User: The target is the bacterial UPF0235 protein GGD90_000738: MAEWLDAVAGGCLLTLHIQPGAKKSEVVGVHGDALKIRLAAPPVDGRANEALIAFLATRLGLPKSALTLKSGQSSRRKRIEVSGAPADAESRLLGG

The starting binder is an antibody Fv: VH: QVQLQESGPGLVKPSETLSLTCTVSGGSFSRATLTWIRQPPGKGLEWIGYILRSEYTNYNPSLKSRVTISVDTSKSQFSLKLSSVTAADTAVYYCATFEFRGLSPGSLTVVWGHGTTVTVSS VL: DIQMTQSPSSVSASVGDRVTITCRASQGIGIYLAWYQQKPGKAPKLLIYAASTLQSGVPSRFSGSGSGTDFTLTISSLQPEDFATYYCQQLFLTPYTFGQGTKVEIK

In silico complex, binder last:
């Protein structure tokens, strides 16, 4: 299991490094112990966080309500809990 | 084979800080949630919180203002501090590891320490 | 917080009896429920995870069922070593709360 994905009760915890202000949202790859993601969202915390959750929900095939920002509201380093994460969540996020 | 052992003072005075250490041996410190659970005498189990080796913590809201859980991966240890204790904090304290393999629901392995009794008394 | 209500609080039973223990969650938890056995002076032992998945080394007389809010642990034919206290725990949302316990005693 990747360093940026921890299995916990009910699903998983994602450790992410976020770069807002991109032209399109994309997973860049491993960045230390985090997964780096460029977001097509303005560098305003609320909007970037909303775009991040929408992007991840689509990639994971889950409703937005299954994803909760647990830390990093105004930081590039974010932790998101995913309720009911699919068994192949890691490969879905890496683009496989 | 993973084994857990709690250590720390068995007697703590009211208003002071309860401090316990859990030592993990015989296996990997791993990706488990490093958990503290307590049981007052003759009563049920209460989940206190966990820490991951990345230092991400999650605490029971009922205790959050008084609880700190820490990890030292180099010593294969994690610890509990509970501040401003009262007689209500008298309990057997367990450390435990909850390791989930795979995702939702996956499989679960739980390893418990032996438990250590902490009495809060003048 | 998700409250777990366990019933009955105690059961008086004989070797060979079928024992049924229920656990009710205050909101839906899917199948994210564990059952534990605890004997005096010892740590709990995990019996069942994911409501119905029996742990390795646990006798097949133990079984679990349920989803959502209502869960059942069944011991199909009680053995002398099964006299203990049983706890459910929800593993869906923090805090990961336990039921109050069910003591199974010899009749």

Where do they meet?

Expert: The antibody sits against target strands carrying Leu5 to Val8, Leu13, Lys70 and Arg79, and reaches the N-terminus and the loops around Gly10 and Pro86. Its heavy chain (HC) covers most of this surface, while its light chain (LC) meets Ala9 and Gly10. Antibody residues carry HC or LC here, unlabelled residues are the target's, and numbering is sequential along each chain.

The structures and the changes in binding are all predictions, with nothing measured. Each variant is compared with the parent sequence, meaning the best design so far.

User: What happens with asparagine in place of HC Arg31, phenylalanine in place of HC Leu103 and proline in place of HC Ser104?

Expert: This variant is predicted to weaken binding greatly. In the parent sequence, HC Arg31 in CDR-H1 forms a salt bridge with Asp6 and hydrogen bonds to the backbone of Met1, Ala2 and Leu5. In CDR-H3, HC Leu103 rests against Ala7 and Pro86, and HC Ser104 hydrogen-bonds to the Ala85 backbone. The variant cannot be placed reliably on the target, so the cause stays open.

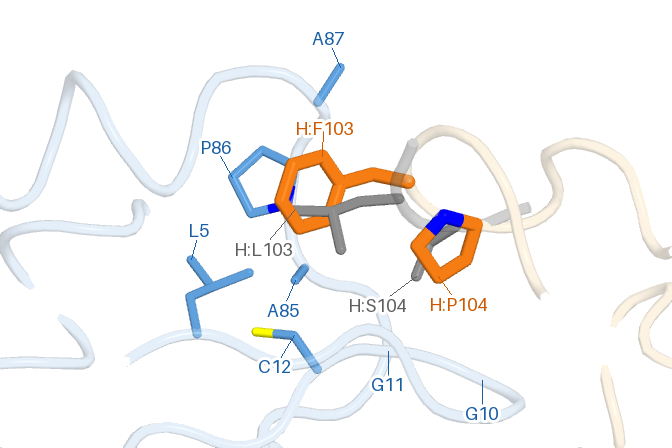
Phenylalanine in place of HC Leu103 and proline in place of HC Ser104, with old side chains gray, new ones orange, and target residues including Ala85 and Pro86 blue. These views use one predicted model apiece and draw its polar contacts as dashes; a bond that most other predictions lack is treated as absent in the text.

User: How about isoleucine in place of HC Arg31 and phenylalanine in place of HC Thr33?

Expert: The pair is predicted to be very damaging. Isoleucine cannot make arginine's polar contacts, and a phenyl ring may crowd the spot where HC Thr33, also in CDR-H1, meets Val8. Both ideas rest on chemistry alone, since the variant's bound arrangement is uncertain.

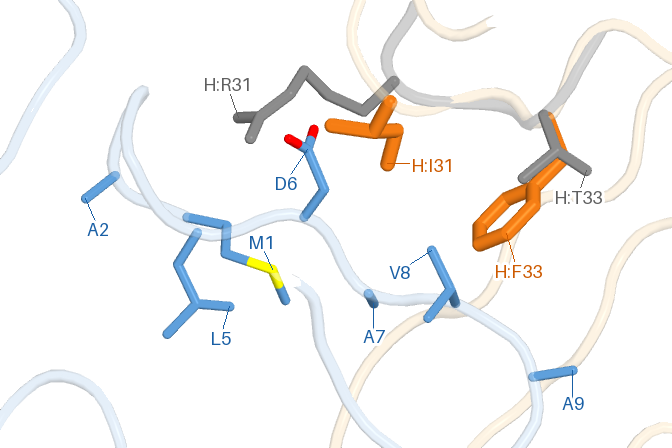
Isoleucine in place of HC Arg31 and phenylalanine in place of HC Thr33, overlaid on the parent's pose near Asp6 and Val8.

User: And tyrosine in place of HC Thr33, with valine in place of LC Leu91?

Expert: These replacements are predicted to diminish binding. The tyrosine reaches Ala9 as well as Val8, but HC Phe100 in CDR-H3 loses its contact with Ala7. In CDR-L3, valine preserves both the packing against Ala9 and the main-chain hydrogen bond with Gly10. The bulky ring may be disturbing its neighbours, though its effect is not isolated.

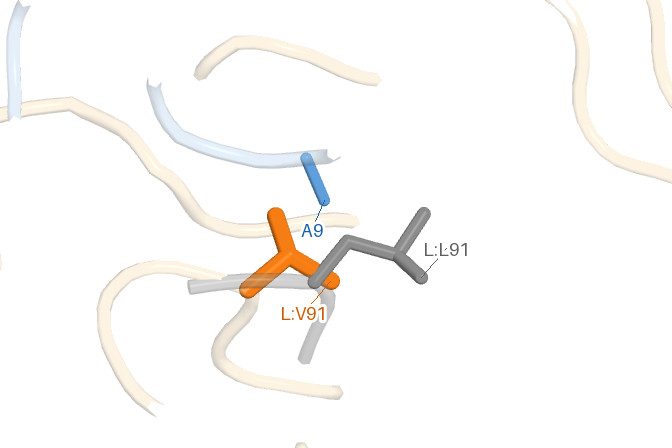
Valine in place of LC Leu91, beside Ala9.

User: What about lysine in place of HC Tyr56 and tyrosine in place of HC Ser104?

Expert: Together they are predicted to weaken binding sharply. HC Tyr56 in CDR-H2 lies across Leu13, Lys70 and Arg79. Lysine retains Arg79, pairs with Asp6 and hydrogen-bonds to Thr15 and the Glu3 backbone, while HC Arg31 loses its bonds to Ala2, Leu5 and Asp6. The new HC Tyr104 only grazes Gly11 and Ala85, without serine's hydrogen bond. The added polar contacts apparently do not repay these losses.

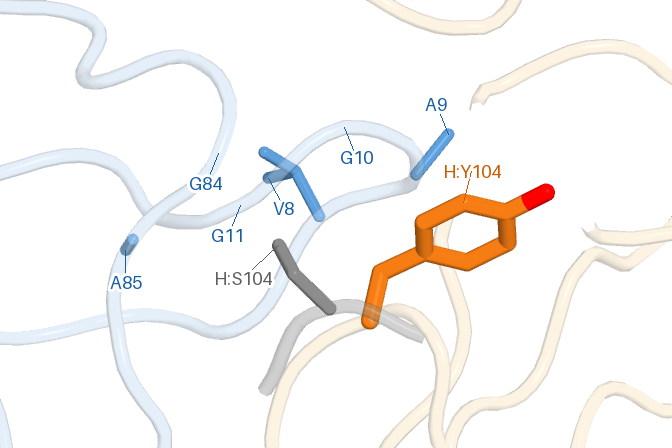
Tyrosine in place of HC Ser104, near Gly11 and Ala85.

User: Suppose there is histidine in place of HC Leu52, alanine in place of HC Tyr56 and threonine in place of HC Ser104?

Expert: That is predicted to be highly damaging. Histidine in CDR-H2 keeps leucine's contact with Asp6, adds a hydrogen bond to it and reaches Leu13. Nearby, HC Arg53 gains a salt bridge to Asp6. However, alanine makes no lasting contact, and threonine merely brushes Ala85 and Ala87. Losing the aromatic cover over the strands plausibly outweighs the gains.

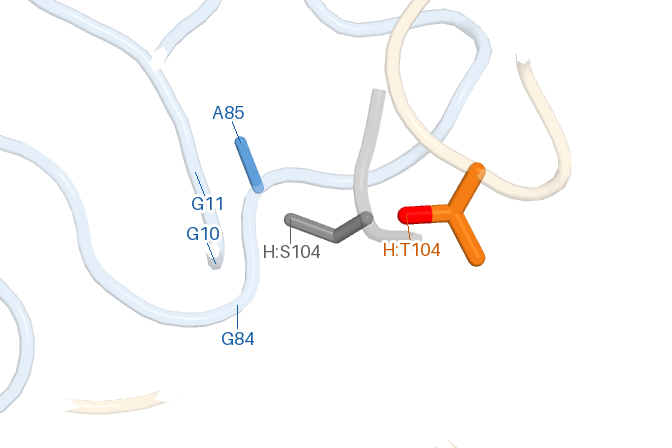
Threonine in place of HC Ser104, near Gly84 and Ala85.

User: What follows from tyrosine in place of HC Leu52, glutamate in place of HC Asn58 and alanine in place of HC Gly102?

Expert: The combination is predicted to diminish binding greatly. In the parent sequence, HC Asn58 in CDR-H2 lightly touches Lys70 and Glu81, as HC Gly102 in CDR-H3 does Met1 and Ala7. Tyrosine might be too large for leucine's space beside Asp6, but there is no dependable model of this complex to check.

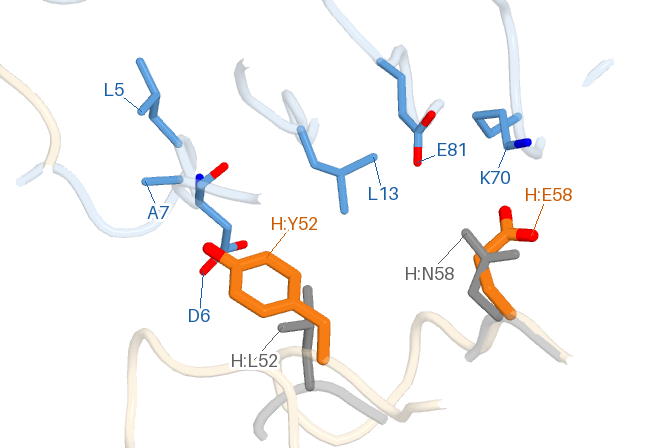
Tyrosine in place of HC Leu52 and glutamate in place of HC Asn58, overlaid on the parent's pose near Asp6, Lys70 and Glu81.

User: And proline in place of HC Tyr56, with glycine in place of LC Phe92?

Expert: This is predicted to weaken binding. Proline only skims Leu13 and Arg79. Glycine gives up phenylalanine's faint contact with Ala9 and Gly10, and adjacent LC Leu91 loses its backbone bond to Gly10, perhaps because CDR-L3 becomes more flexible. HC Arg53 gains contacts with Glu3 and Asp6, seemingly too little to compensate.

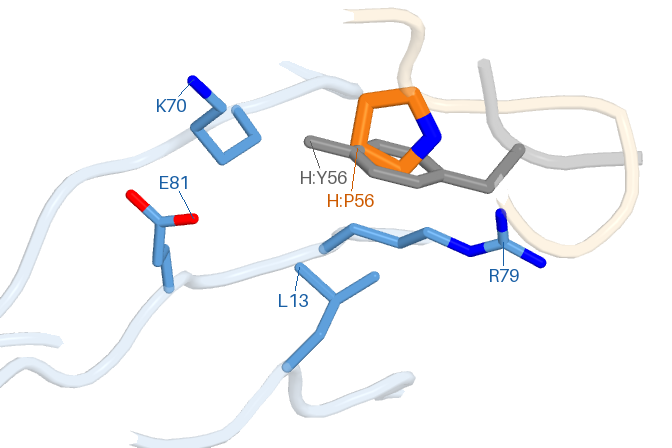
Proline in place of HC Tyr56, with Leu13, Lys70 and Arg79.

User: How does aspartate in place of HC Tyr56 fare alongside leucine in place of HC Gly102?

Expert: The variant is predicted to be severely damaging. No trustworthy placement emerges, so its contacts are unknown. Aspartate might seem a match for Lys70 and Arg79, but it lacks a broad face to lay against their long side chains and Leu13. Leucine could also strain CDR-H3.

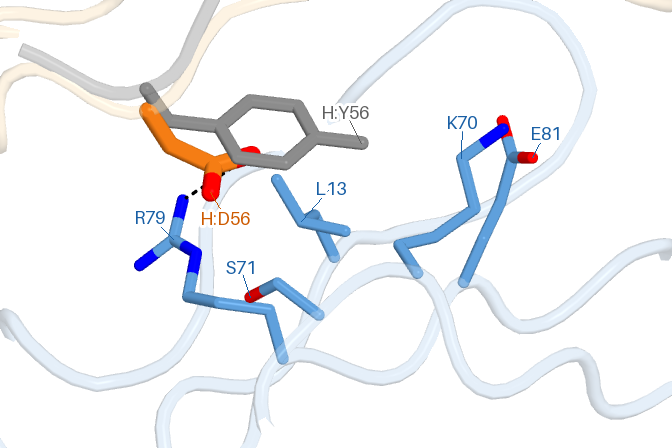
Aspartate in place of HC Tyr56, with Leu13, Lys70 and Arg79.

User: What about glycine in place of HC Arg31 and phenylalanine in place of HC Ser104?

Expert: They are predicted to diminish binding. Glycine drops arginine's links to the N-terminal backbone and Asp6. Phenylalanine has no hydroxyl to offer Ala85 and makes only glancing contact there and at Ala87. The likely cost is polar bonding lost with little packing in return.

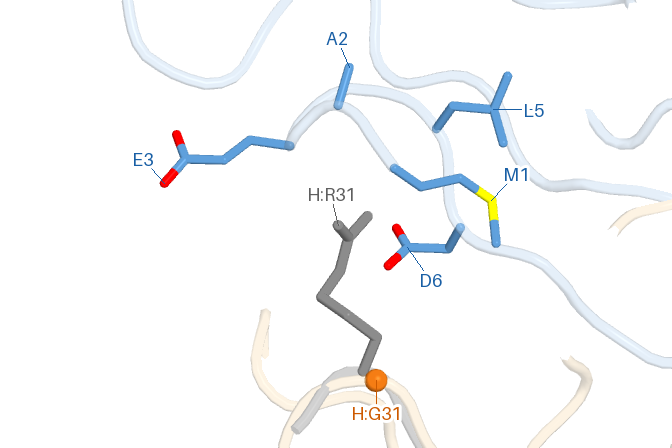
Glycine in place of HC Arg31, near Met1, Ala2, Leu5 and Asp6.

User: And glycine in place of HC Arg31 with phenylalanine in place of HC Leu103?

Expert: This pairing is predicted to weaken binding substantially. Glycine again sits clear of the target. Phenylalanine keeps leucine's partners, Ala7 and Pro86, and spreads to others, including Leu5, Cys12 and the helical Ala89. Those extra contacts do not explain so large a decline, and they show that touching more residues need not mean fitting better.

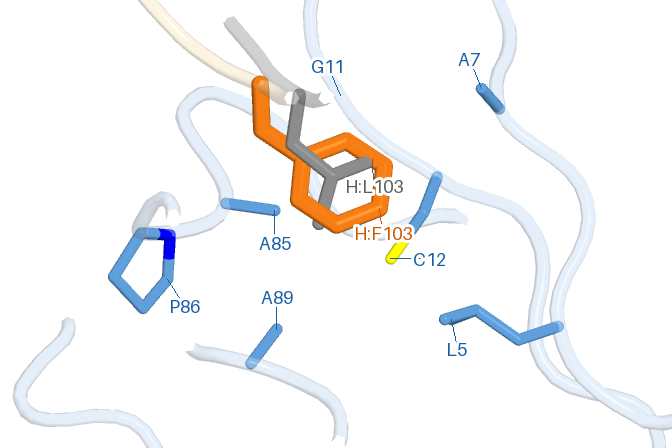
Phenylalanine in place of HC Leu103, among Leu5, Ala7, Cys12 and Pro86.

User: What happens with aspartate in place of HC Asn58, asparagine in place of LC Gly30 and lysine in place of LC Leu93?

Expert: This variant is predicted to strengthen binding, and it becomes the parent sequence. Aspartate turns a marginal contact with Lys70 into a salt bridge, although it also lies near the like-charged Glu81. The LC positions, in CDR-L1 and CDR-L3, have no stable target contact before or after. The bridge is the visible candidate for the gain, but any of the three replacements may contribute.

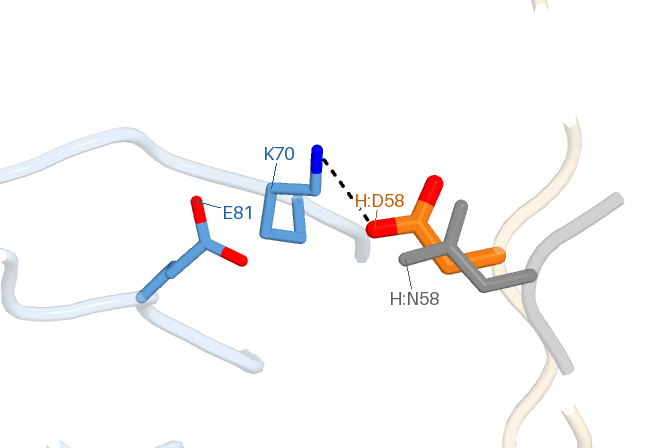
Aspartate in place of HC Asn58, with Lys70 and Glu81.

User: How about arginine in place of HC Gly102 and threonine in place of LC Tyr32?

Expert: These are predicted to be damaging. LC Tyr32 in CDR-L1 lies against Gly10, where the absence of a side chain lets a ring approach the backbone. The shorter threonine hardly reaches it, which may account for the loss. Arginine finds no steady partner, although HC Leu103 picks up Leu5.

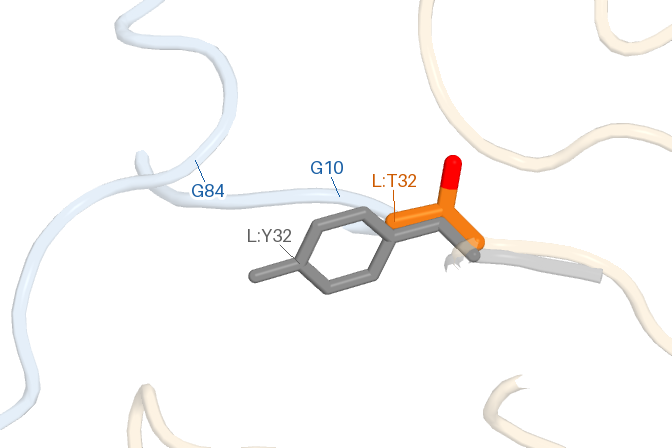
Threonine in place of LC Tyr32, near Gly10 and Gly84.

User: And leucine in place of HC Tyr56, serine in place of HC Gly102 and isoleucine in place of LC Phe92?

Expert: The set is predicted to diminish binding sharply. Leucine holds on to Leu13 and Arg79 but misses Lys70, suggesting that hydrophobicity alone cannot substitute for tyrosine's reach. Serine and isoleucine remain peripheral, while HC Leu103 shifts from Pro86 to Ala87 and HC Leu52 gains Leu13. Such modest changes only partly explain the decline.

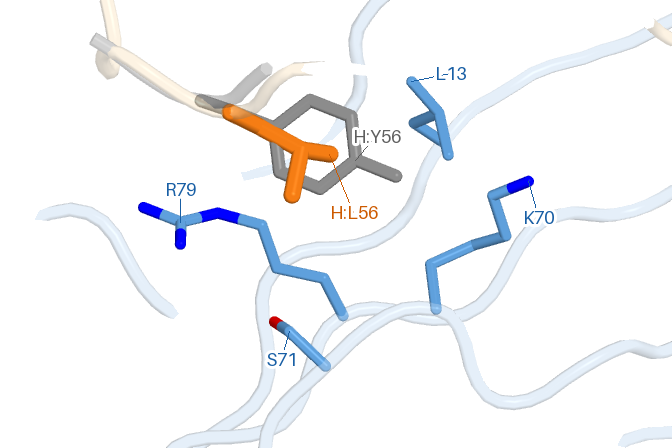
Leucine in place of HC Tyr56, with Leu13, Lys70 and Arg79.

User: What about glutamine in place of HC Asp58 and phenylalanine in place of LC Tyr32?

Expert: The pair is predicted to be tolerated, with binding about unchanged, and the parent sequence stays. Phenylalanine still covers Gly10, so the hydroxyl looks dispensable. Glutamine gives up the Lys70 salt bridge but also removes the negative charge beside Glu81, and those effects may offset each other.

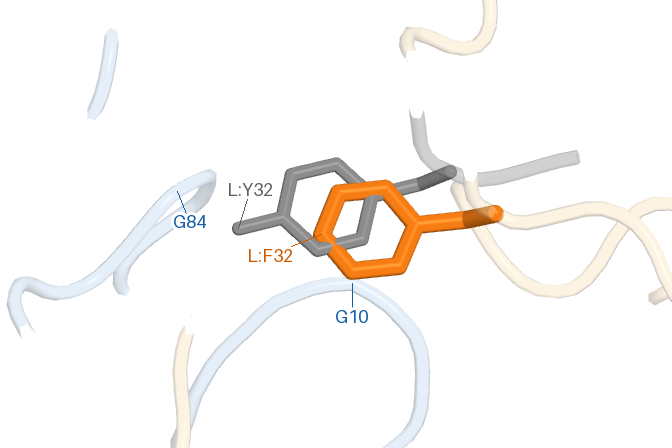
Phenylalanine in place of LC Tyr32, near Gly10 and Gly84.

User: Suppose there is lysine in place of HC Arg31 and glycine in place of HC Asp58?

Expert: That is predicted to weaken binding greatly. Neither new residue engages the target. Lysine keeps the positive charge yet reproduces none of arginine's bonds, and glycine abandons Lys70. HC Arg53 gains contacts with Glu3 and Asp6, but losing two polar attachments together probably costs more.

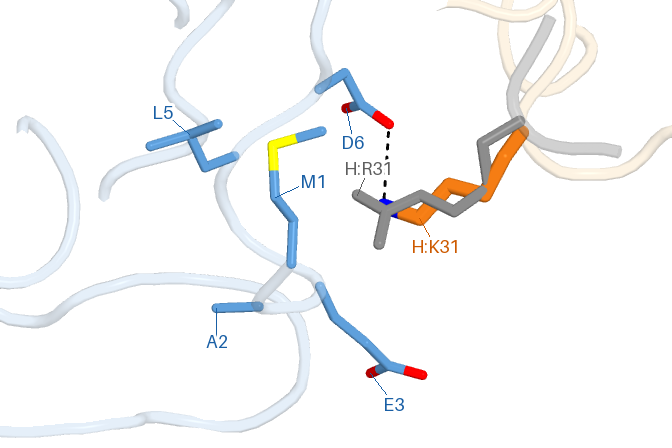
Lysine in place of HC Arg31, near Met1, Ala2, Leu5 and Asp6.

User: What follows from asparagine in place of HC Ser104 and lysine in place of HC Gly106?

Expert: These replacements are predicted to boost binding, and both enter the parent sequence. The serine, which by now rests against Pro86 and Ala87, is gone, and neither new CDR-H3 residue makes a persistent contact. Elsewhere, HC Leu103 gains Leu5, LC Lys93 meets Thr68, and the LC Thr94 backbone hydrogen-bonds to Glu81, while HC Arg31 loses its bonds to Ala2, Leu5 and Asp6. The benefit may be indirect, through a shift that engages CDR-L3 more fully.

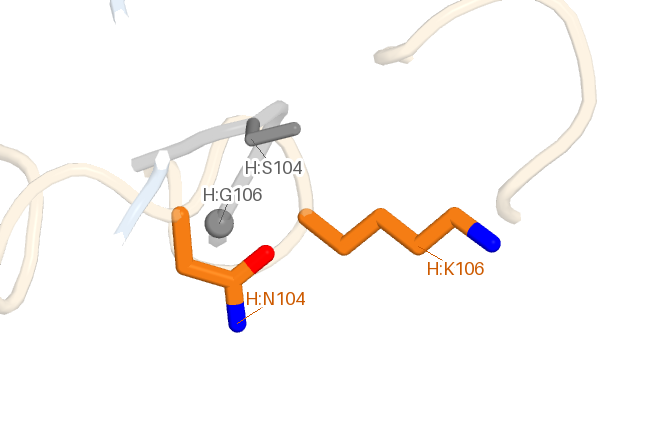
Asparagine in place of HC Ser104 and lysine in place of HC Gly106, with the earlier binder overlaid on the new pose and no target residue close enough to draw.

User: And leucine in place of HC Arg31, with valine in place of HC Phe100?

Expert: This variant is predicted to be advantageous and is carried forward. In its parent, HC Arg31 only brushes Met1 and Ala7, so leucine, which grazes Ala7, has no polar network to break. Valine trades phenylalanine's packing against Val8 and Ala9 for light contact along Ala7 to Ala9. That suggests why arginine can now go, but the contacts do not explain the gain itself.

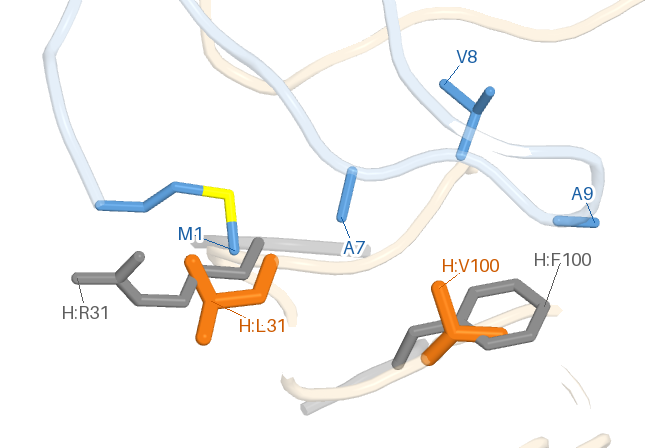
Valine in place of HC Phe100 and leucine in place of HC Arg31, with Met1, Ala7, Val8 and Ala9.

User: Which design is best overall?

Expert: That latest variant, which is predicted to bind far better than the start. It carries HC Leu31, HC Asp58, HC Val100, HC Asn104, HC Lys106, LC Asn30 and LC Lys93, and its interface is modelled with confidence: VH: QVQLQESGPGLVKPSETLSLTCTVSGGSFSLATLTWIRQPPGKGLEWIGYILRSEYTDYNPSLKSRVTISVDTSKSQFSLKLSSVTAADTAVYYCATFEVRGLNPKSLTVVWGHGTTVTVSS VL: DIQMTQSPSSVSASVGDRVTITCRASQGINIYLAWYQQKPGKAPKLLIYAASTLQSGVPSRFSGSGSGTDFTLTISSLQPEDFATYYCQQLFKTPYTFGQGTKVEIK

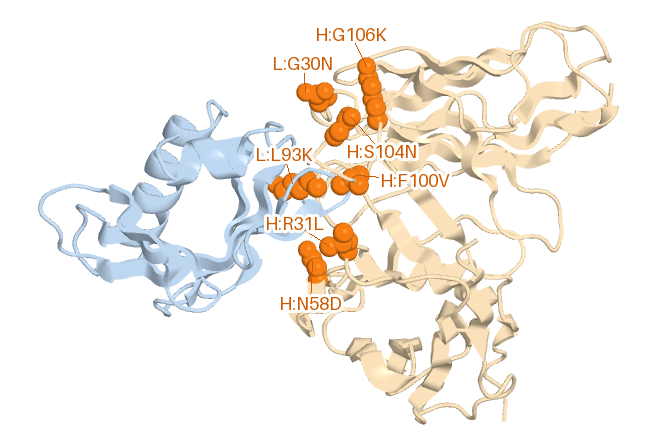
The whole final complex, with the target pale blue, the binder pale orange and side chains that differ from the start as orange spheres.

User: What does this target want from a binder?

Expert: The predictions favor a broad aromatic side chain at HC 56, across Leu13, Lys70 and Arg79, and a ring at LC 32 against Gly10. They favor moderate size along the N-terminal strand, with HC Thr33 at Val8, HC Leu52 at Asp6 and HC Leu103 at Met1, Leu5 and Ala7. Beside Lys70, HC 58 suits aspartate, with glutamine apparently acceptable.

CDR-L3 completes the modelled interface. LC Leu91 and LC Tyr96 cover Ala9, LC Lys93 meets Thr68, and LC Thr94 hydrogen-bonds to Lys70, while the loop's backbone bonds to Gly10, Glu81 and Ser83.

Since every variant combines replacements, single-position lessons remain inferences. Within that limit, the predictions favor avoiding non-aromatic residues at HC 56, bulky rings at HC 33, HC 52, HC 103 and HC 104, and any replacement of HC Gly102. They also favor keeping HC Arg31 for as long as it bonds to Asp6 and the N-terminal backbone.